Client: How does a nanobody grip a surface where acidic side chains, which are costly to strip of water, lie among exposed hydrophobic ones? That is the problem at this site on a response regulator receiver protein from Sphingobacteriaceae.

The target is: MSQILVCDDEQEILDITRLILEDAGHQVIAVIDSGAVASLIEQEQPDVLLIDLWMPGLSGDQVVRQLRNNGSMRHIPIVVISASKEGKEIAYAAGADDFLEKPYDIDDLVAIVEKQLV

The starting nanobody is: ELQLVESGGGLVQAGGSLTVSCAASGFPVSKARMGWSRQAPGKERELVAMIFKNGGTMYADTVEGRFTISRDNAKNTLYLQMNSLKPEDTAMYYCVAEFLYHSGRTVGAHAYWGQGTQVTVSG

A model of the two together, with the target as the first chain:
């Protein structure tokens, strides 16, 4: 059983993602505010971060850089999600471990999360 | 049929200003994440600015404070106001729209791109 932090500015996507991952046997912390991600990671110690790239305020790549520059949190597995091929390069340059392109199948979401847990 | 048509590009002197526009058809601009990306010759595309369904905005560090994204829902048009332009802002500027959807076992977004409008900043 693992704990996944999911950040996306769209509540409908958060709700769907939570259902998918909970059905796969994971616990989920869903957060809409990208500015809260670092404090939630420190507080809840999740096993994986799933984060959308383009969000108001702090974008996903800015959050990833923030975490990678923080000694206590810099090793958390991070998967960035985006509809853009250009987002893949941005995500990896910021320090993401993996990238999931939208649209995705439910099974691919579960698989990429579980890949980080091995 | 979804279409994005950019306009307003051109040649401008460094320090000048320019507004580019994106006329959208086939969908309301208020129902999508709308943005601008740019690509200079020989470089990768760079997201410049985005406006979200709720009106929130995001800017790349390289343009923060100089560029302003906005939309006019009545005209179904997206704008990028570019001030204090620099030669490094020279690029093809693309309008992008991203739609979120979910259907069956698929969770997704469709991204649509315009053909671009050239902005050239001379020093």
């Amino acid at each position: 059983m693992s704990q996944i932090l999911v950040c996306d500015d769209e509540q409908e996507i958060l709700d769907i993602t939570r259902l998918i991952l909970e059905d796969a046997g994971h616990q989920v912390i869903a957060v809409i505010d990208s500015g809260a991600v670092a404090s939630l990671i420190e507080q809840e110690q999740p096993d994986v971060l799933l984060i959308d790239l383009w969000m108001p305020g702090l974008s996903g790549d800015q959050v990833v850089r923030q975490l990678r520059n923080n000694g206590s949190m810099r090793h958390i597995p991070i998967v960035v999600i985006s509809a853009s091929k250009e987002g893949k390069e941005i995500a990896y340059a910021a320090g993401a471990d993996d990238f999931l392109e939208k649209p995705y199948d439910i099974d691919d979401l579960v698989a990429i999360v579980e890949k980080q847990l091995v | 049929e979804l279409q994005l048509v950019e306009s307003g590009g051109g040649l401008v002197q460094a320090g000048g200003s320019l507004t580019v526009s994106c006329a959208a058809s086939g969908f309301p601009v208020s129902k999508a994440r709308m943005g601008w990306s740019r690509q200079a010759p020989g470089k990768e595309r760079e997201l410049v600015a985005m406006i979200f369904k709720n009106g929130g905005t995001m800017y790349a560090d390289t343009v923060e404070g100089r560029f302003t994204i906005s939309r006019d829902n009545a005209k179904n048009t997206l704008y990028l106001q570019m001030n204090s332009l620099k030669p490094e802002d020279t690029a093809m500027y693309y309008c992008v729209a991203e739609f979120l959807y979910h259907s069956g076992r698929t969770v997704g977004a469709h991204a649509y791109w315009g053909q671009g409008t050239q902005v050239t900043v001379s020093g």

Consultant: It has to balance charge against shape. The structures here are predicted, and every verdict on binding is calculated from them rather than measured. Numbering runs sequentially along each chain, not by an antibody scheme.

Client: The first step is Glu98→Trp, in the binder's CDR3. What happens?

Consultant: The starting design has no reliable placement on the target, so Glu98 has no contacts to describe. Computed binding goes down, and the mutation is dropped. The variant cannot be placed reliably either, leaving the cause unclear.

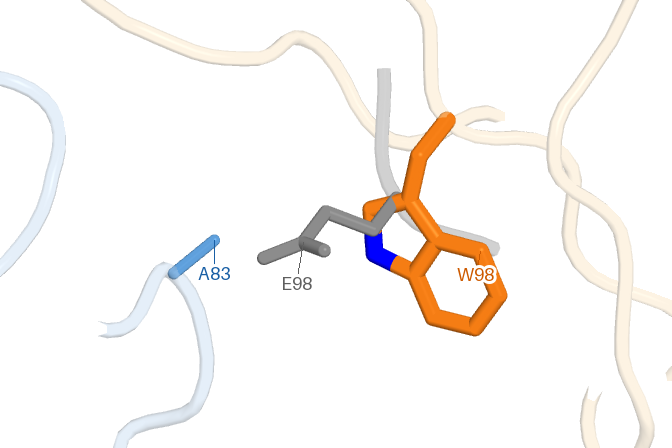
Glu98→Trp near target Ala83, with the old side chain in gray, the new one in orange and the target in blue. In every panel, a dashed line is a polar contact in that particular model; the text follows the consensus of the predictions, so the two can differ.

Client: What about Arg33→Lys, in CDR1?

Consultant: Arg33 likewise has no dependable contacts. With lysine, computed binding goes up sharply, making this the best design so far. Lys33 forms salt bridges with target Asp9 and Asp52, rests against Glu10 and hydrogen-bonds to the Trp54 backbone. Arginine is also positive, so the likely difference is fit: a compact ammonium group may enter this acidic pocket where a broad guanidinium cannot.

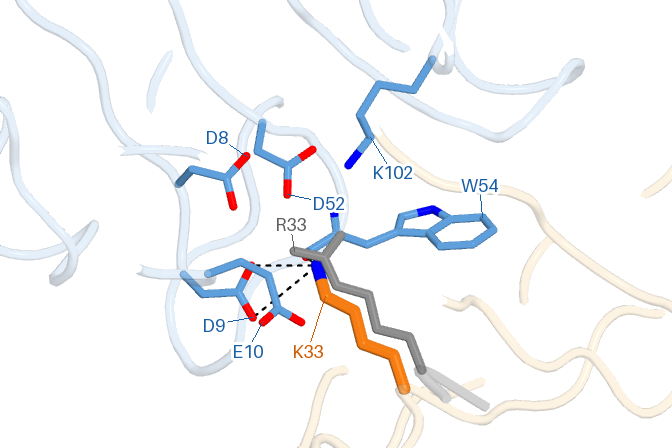
Arg33→Lys with target Asp8, Asp9, Glu10, Asp52, Trp54 and Lys102.

Client: With Lys33 in place, how does Val107→Phe fare?

Consultant: This CDR3 valine touches target Ile16 and Tyr104, and its backbone hydrogen-bonds to that of Tyr104. Computed binding is about the same, so valine stays. Phenylalanine keeps those interactions and adds target Ile13, suggesting that the patch has spare room but little reward for filling it.

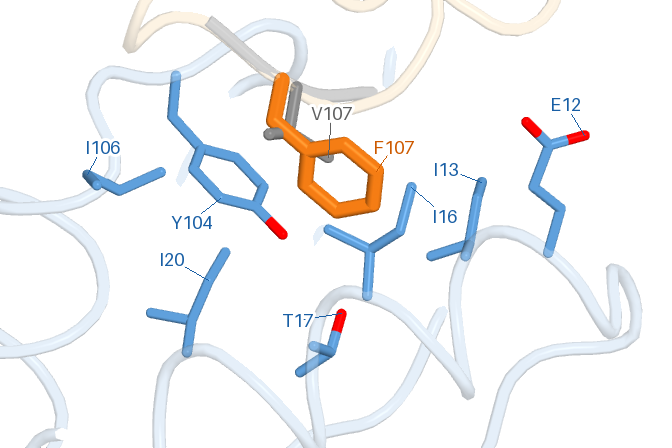
Val107→Phe with target residues including Ile13, Ile16 and Tyr104.

Client: And His110→Arg, further along CDR3?

Consultant: His110 lies against target Pro103. The variant is predicted to bind much more tightly and becomes the best design so far. Arginine still touches only Pro103, while packing shifts elsewhere: binder Lys33 trades target Glu10 for Trp54, binder Lys53 and Thr106 gain Glu10 and Tyr104 respectively, and binder Glu98 leaves Trp54. Extra positive charge may suit this acidic target, but no direct salt bridge explains the gain.

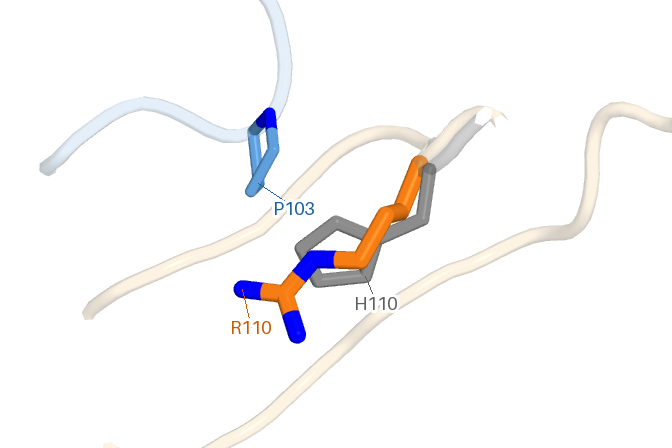
His110→Arg beside target Pro103.

Client: What does Lys33→Met do to that design?

Consultant: Lys33 pairs with target Asp9 and Asp52, and both packs against Trp54 and bonds to its backbone. Computed binding goes down steeply, so lysine remains. The nanobody no longer has a trustworthy position on the target. Methionine is similar in size but neutral, which suggests that the pocket needs lysine's charge as well as its shape.

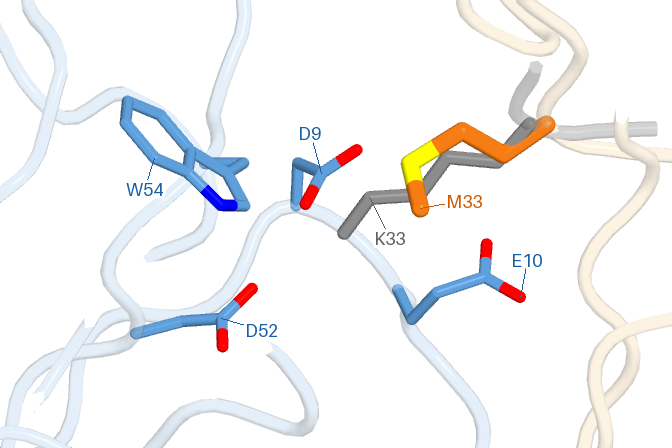
Lys33→Met with target Asp9, Glu10, Asp52 and Trp54.

Client: How about Phe99→Val, in CDR3?

Consultant: Phe99 makes no consistent contact with the target. Computed binding goes up, and valine joins Lys33 and Arg110 in the best design so far. It has no regular partner either. Binder Glu98 and Ala111 gain packing with target Trp54 and Ala83, while binder Phe52, Met58 and Thr106 lose it with Asp9, Ser59 and Tyr104. The benefit is probably indirect, perhaps through how the loop settles.

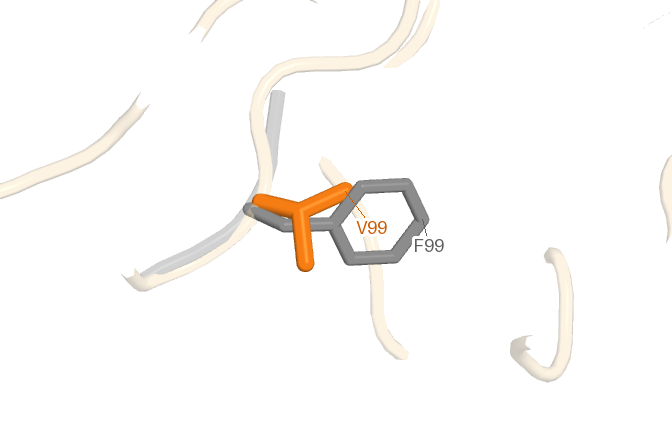
Phe99→Val, with no target residue near enough to draw.

Client: What comes of Ala109→Tyr?

Consultant: Ala109, in CDR3, sits against target Lys102. This variant is predicted to bind far more weakly and is set aside. Tyrosine touches target Glu10 and Ile13, hydrogen-bonding to the former, but binder Arg45 loses its salt bridge to target Glu86, and binder Val96 loses Trp54. The large ring plausibly displaces the nanobody, costing more than its new contacts repay.

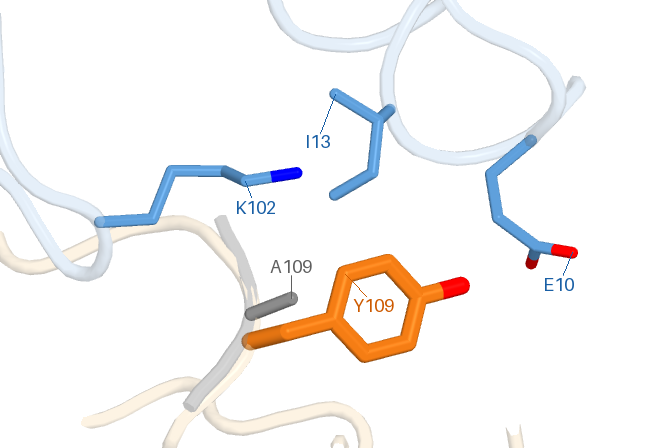
Ala109→Tyr with target Glu10, Ile13 and Lys102.

Client: Over in CDR2, what about Lys53→Arg?

Consultant: Lys53 leans on target Glu10 and forms a salt bridge with it. Computed binding hardly changes, and lysine is retained. Arginine keeps Glu10 and also pairs with target Glu12. An extra bridge may be worth little where water competes for the charges.

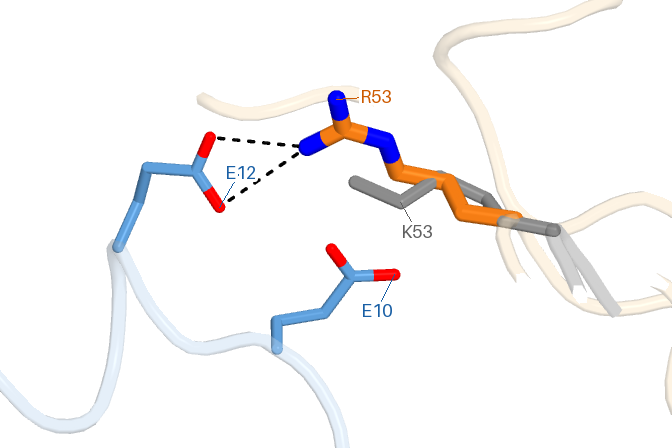
Lys53→Arg with target Glu10 and Glu12.

Client: And Val96→Pro, at the start of CDR3?

Consultant: Val96 is one of several side chains around target Trp54. Computed binding goes down, so proline is not adopted. It makes no lasting target contact, and binder Glu98 also loses Trp54, although Met58 gains it. Lost packing and proline's constrained backbone could both contribute.

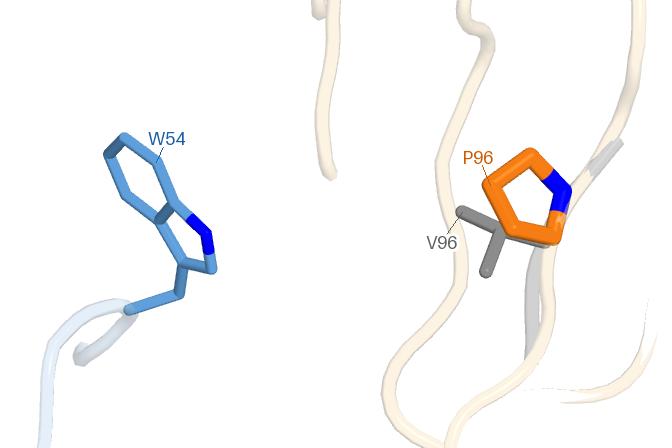
Val96→Pro beside target Trp54.

Client: Does Val107→Ile change anything?

Consultant: Val107 now touches target Ile16, Tyr104 and Ile106, with its backbone bond to Tyr104. The variant is predicted to bind about as tightly, and valine stays. Isoleucine preserves all these interactions. As with phenylalanine, hydrophobic cover and backbone pairing seem to matter more than exact size.

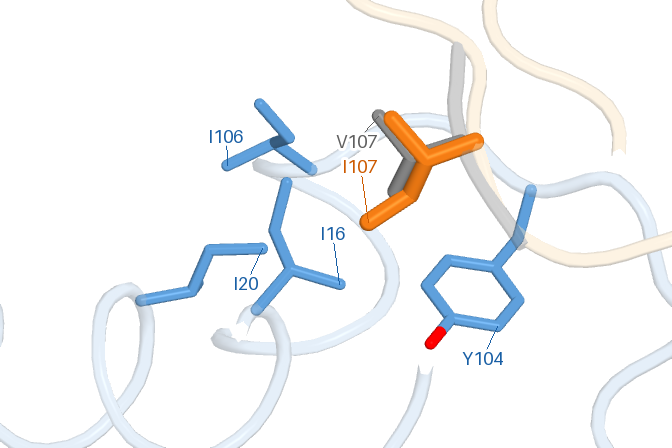
Val107→Ile with target Ile16, Ile20, Tyr104 and Ile106.

Client: What happens when Glu98→Trp is made in the best design so far?

Consultant: Here Glu98 forms a salt bridge with target Lys102 and touches Trp54 and Ala83, though it lies near the like-charged Asp52. Computed binding goes down a long way, and glutamate is kept. Tryptophan holds only Ala83. Binder Arg45, Val96 and Ala109 lose packing, while Met58, Leu100 and His102 gain some. Removing a charge pair and adding bulk probably disturbs the whole fit.

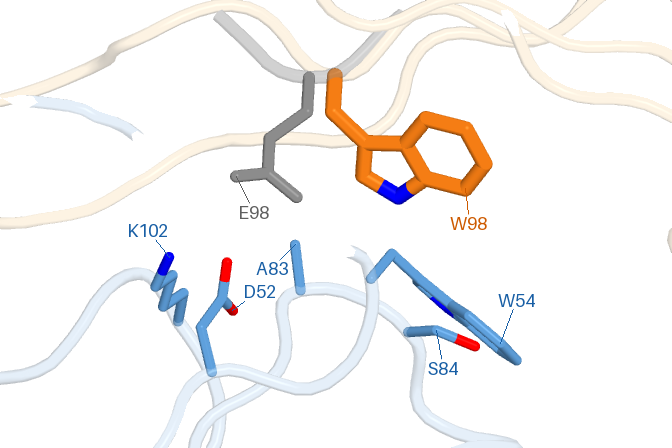
Glu98→Trp with target Asp52, Trp54, Ala83, Ser84 and Lys102.

Client: How does Asn54→Gly fare in the binder's CDR2?

Consultant: The asparagine only grazes target Pro56. Computed binding stays roughly level, so the mutation is not carried forward. Glycine has no persistent contact, and there is apparently little to lose here.

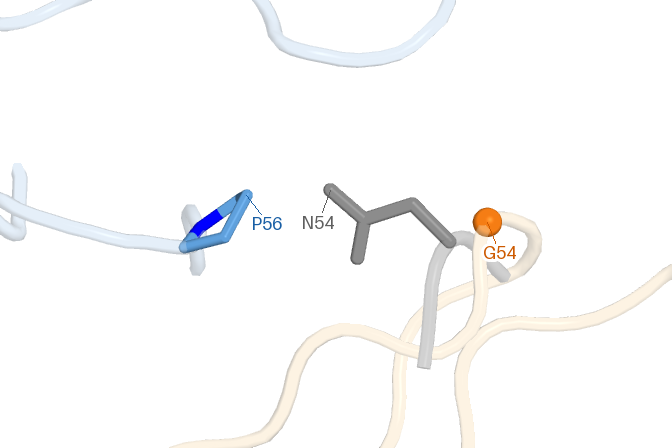
Asn54→Gly near target Pro56.

Client: And Thr106→Val, in CDR3?

Consultant: Thr106 rests on target Pro103. There is no real change in computed binding, and threonine remains. Valine touches target Tyr104 as well as Pro103. The two side chains have similar shapes, and the hydroxyl appears dispensable.

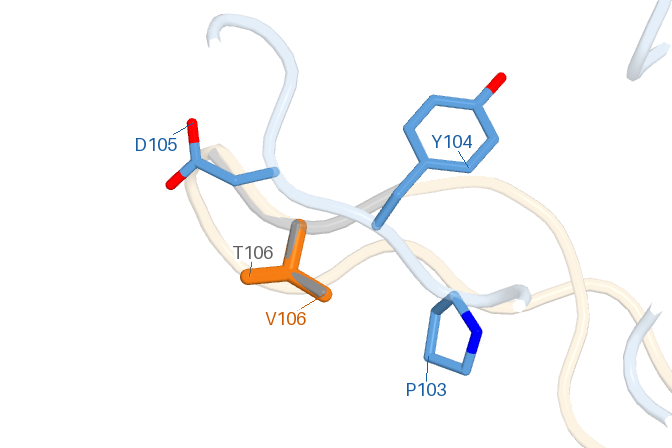
Thr106→Val with target Pro103, Tyr104 and Asp105.

Client: What about Phe52→Gly, in CDR2?

Consultant: The binder's ring covers target Trp54, Met55 and Pro56. Without it, the design is predicted to bind more weakly, so phenylalanine stays. Glycine maintains no contact. Binder Met50 picks up Met55 and Pro56, but seemingly cannot replace a broad aromatic face.

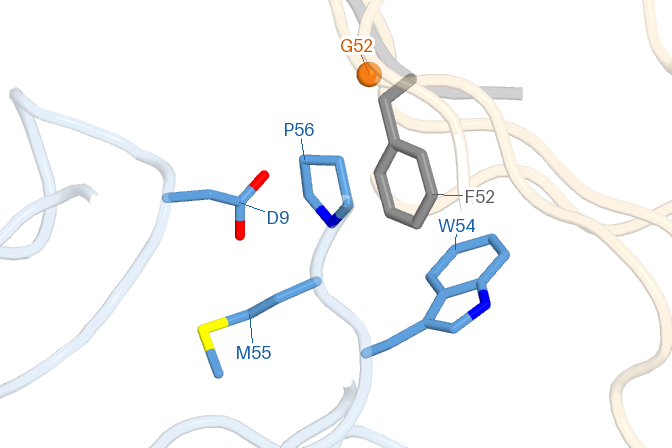
Phe52→Gly with target Asp9, Trp54, Met55 and Pro56.

Client: What follows from Tyr101→Arg?

Consultant: Tyr101, in CDR3, packs against target Pro103. Computed binding goes down markedly, and the mutation is discarded. Arginine only brushes the proline, and binder Ala109 loses target Lys102, though binder His102 gains contacts with Glu12 and Ile16. Aromatic rings pair well with proline, so losing that match is the likely cost.

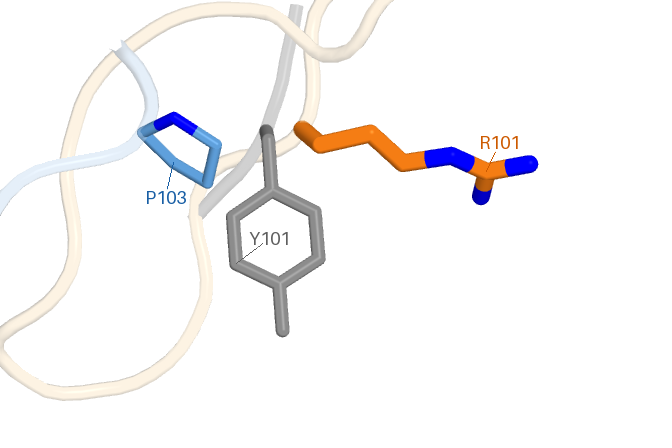
Tyr101→Arg beside target Pro103.

Client: And Thr106→Ile?

Consultant: The binder's threonine again touches just target Pro103. Computed binding is essentially unchanged, so it stays. Isoleucine extends across target Pro103, Tyr104 and Asp105, but as with valine, added contact here seems to earn little.

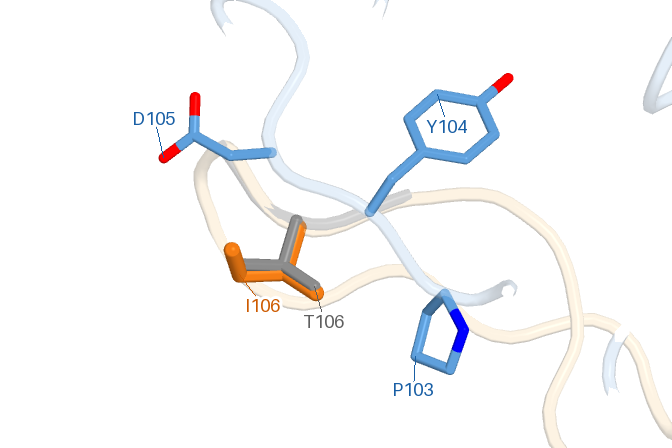
Thr106→Ile with target Pro103, Tyr104 and Asp105.

Client: Which design comes out best overall?

Consultant: The one carrying Arg33→Lys + Phe99→Val + His110→Arg. It is predicted to bind far more tightly than the start, with a confidently modelled interface.

Its sequence is: ELQLVESGGGLVQAGGSLTVSCAASGFPVSKAKMGWSRQAPGKERELVAMIFKNGGTMYADTVEGRFTISRDNAKNTLYLQMNSLKPEDTAMYYCVAEVLYHSGRTVGARAYWGQGTQVTVSG

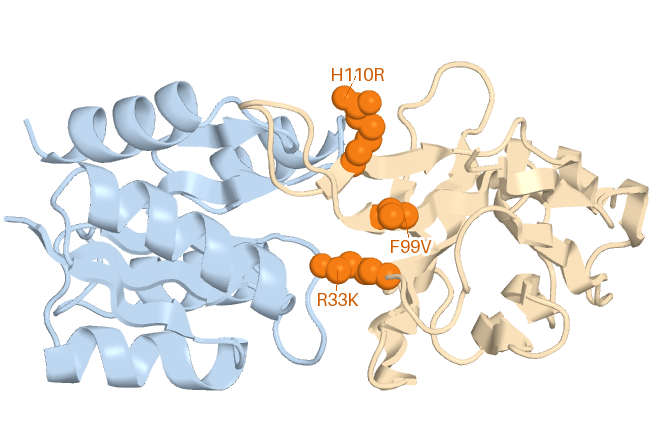
The whole final complex, with the target in pale blue, the binder in pale orange and the side chains that differ from the start as orange spheres.

Client: So what does this target want from a binder?

Consultant: The predictions favor precisely placed charges: lysine at binder position 33 for target Asp9 and Asp52, and glutamate at 98 for target Lys102. Binder Arg45 and Lys53 add salt bridges to target Glu86 and Glu10.

They also favor close packing on two target loops. Binder Phe52 and Val96 help enclose target Trp54, while an aromatic ring at binder 101 meets target Pro103. Arginine is preferred to histidine at binder 110, and valine to phenylalanine at 99, for less evident reasons. Binder 107 accepts hydrophobic side chains of several sizes while pairing with the target's backbone, and the mutations tried at 53, 54 and 106 make little difference.

In the binder, the predictions argue against arginine or methionine at 33, bulky rings at 98 and 109, proline at 96, and removing the rings at 52 and 101. Neither extra contacts nor extra positive charge reliably raises computed binding, so each side chain has to suit the particular spot it faces.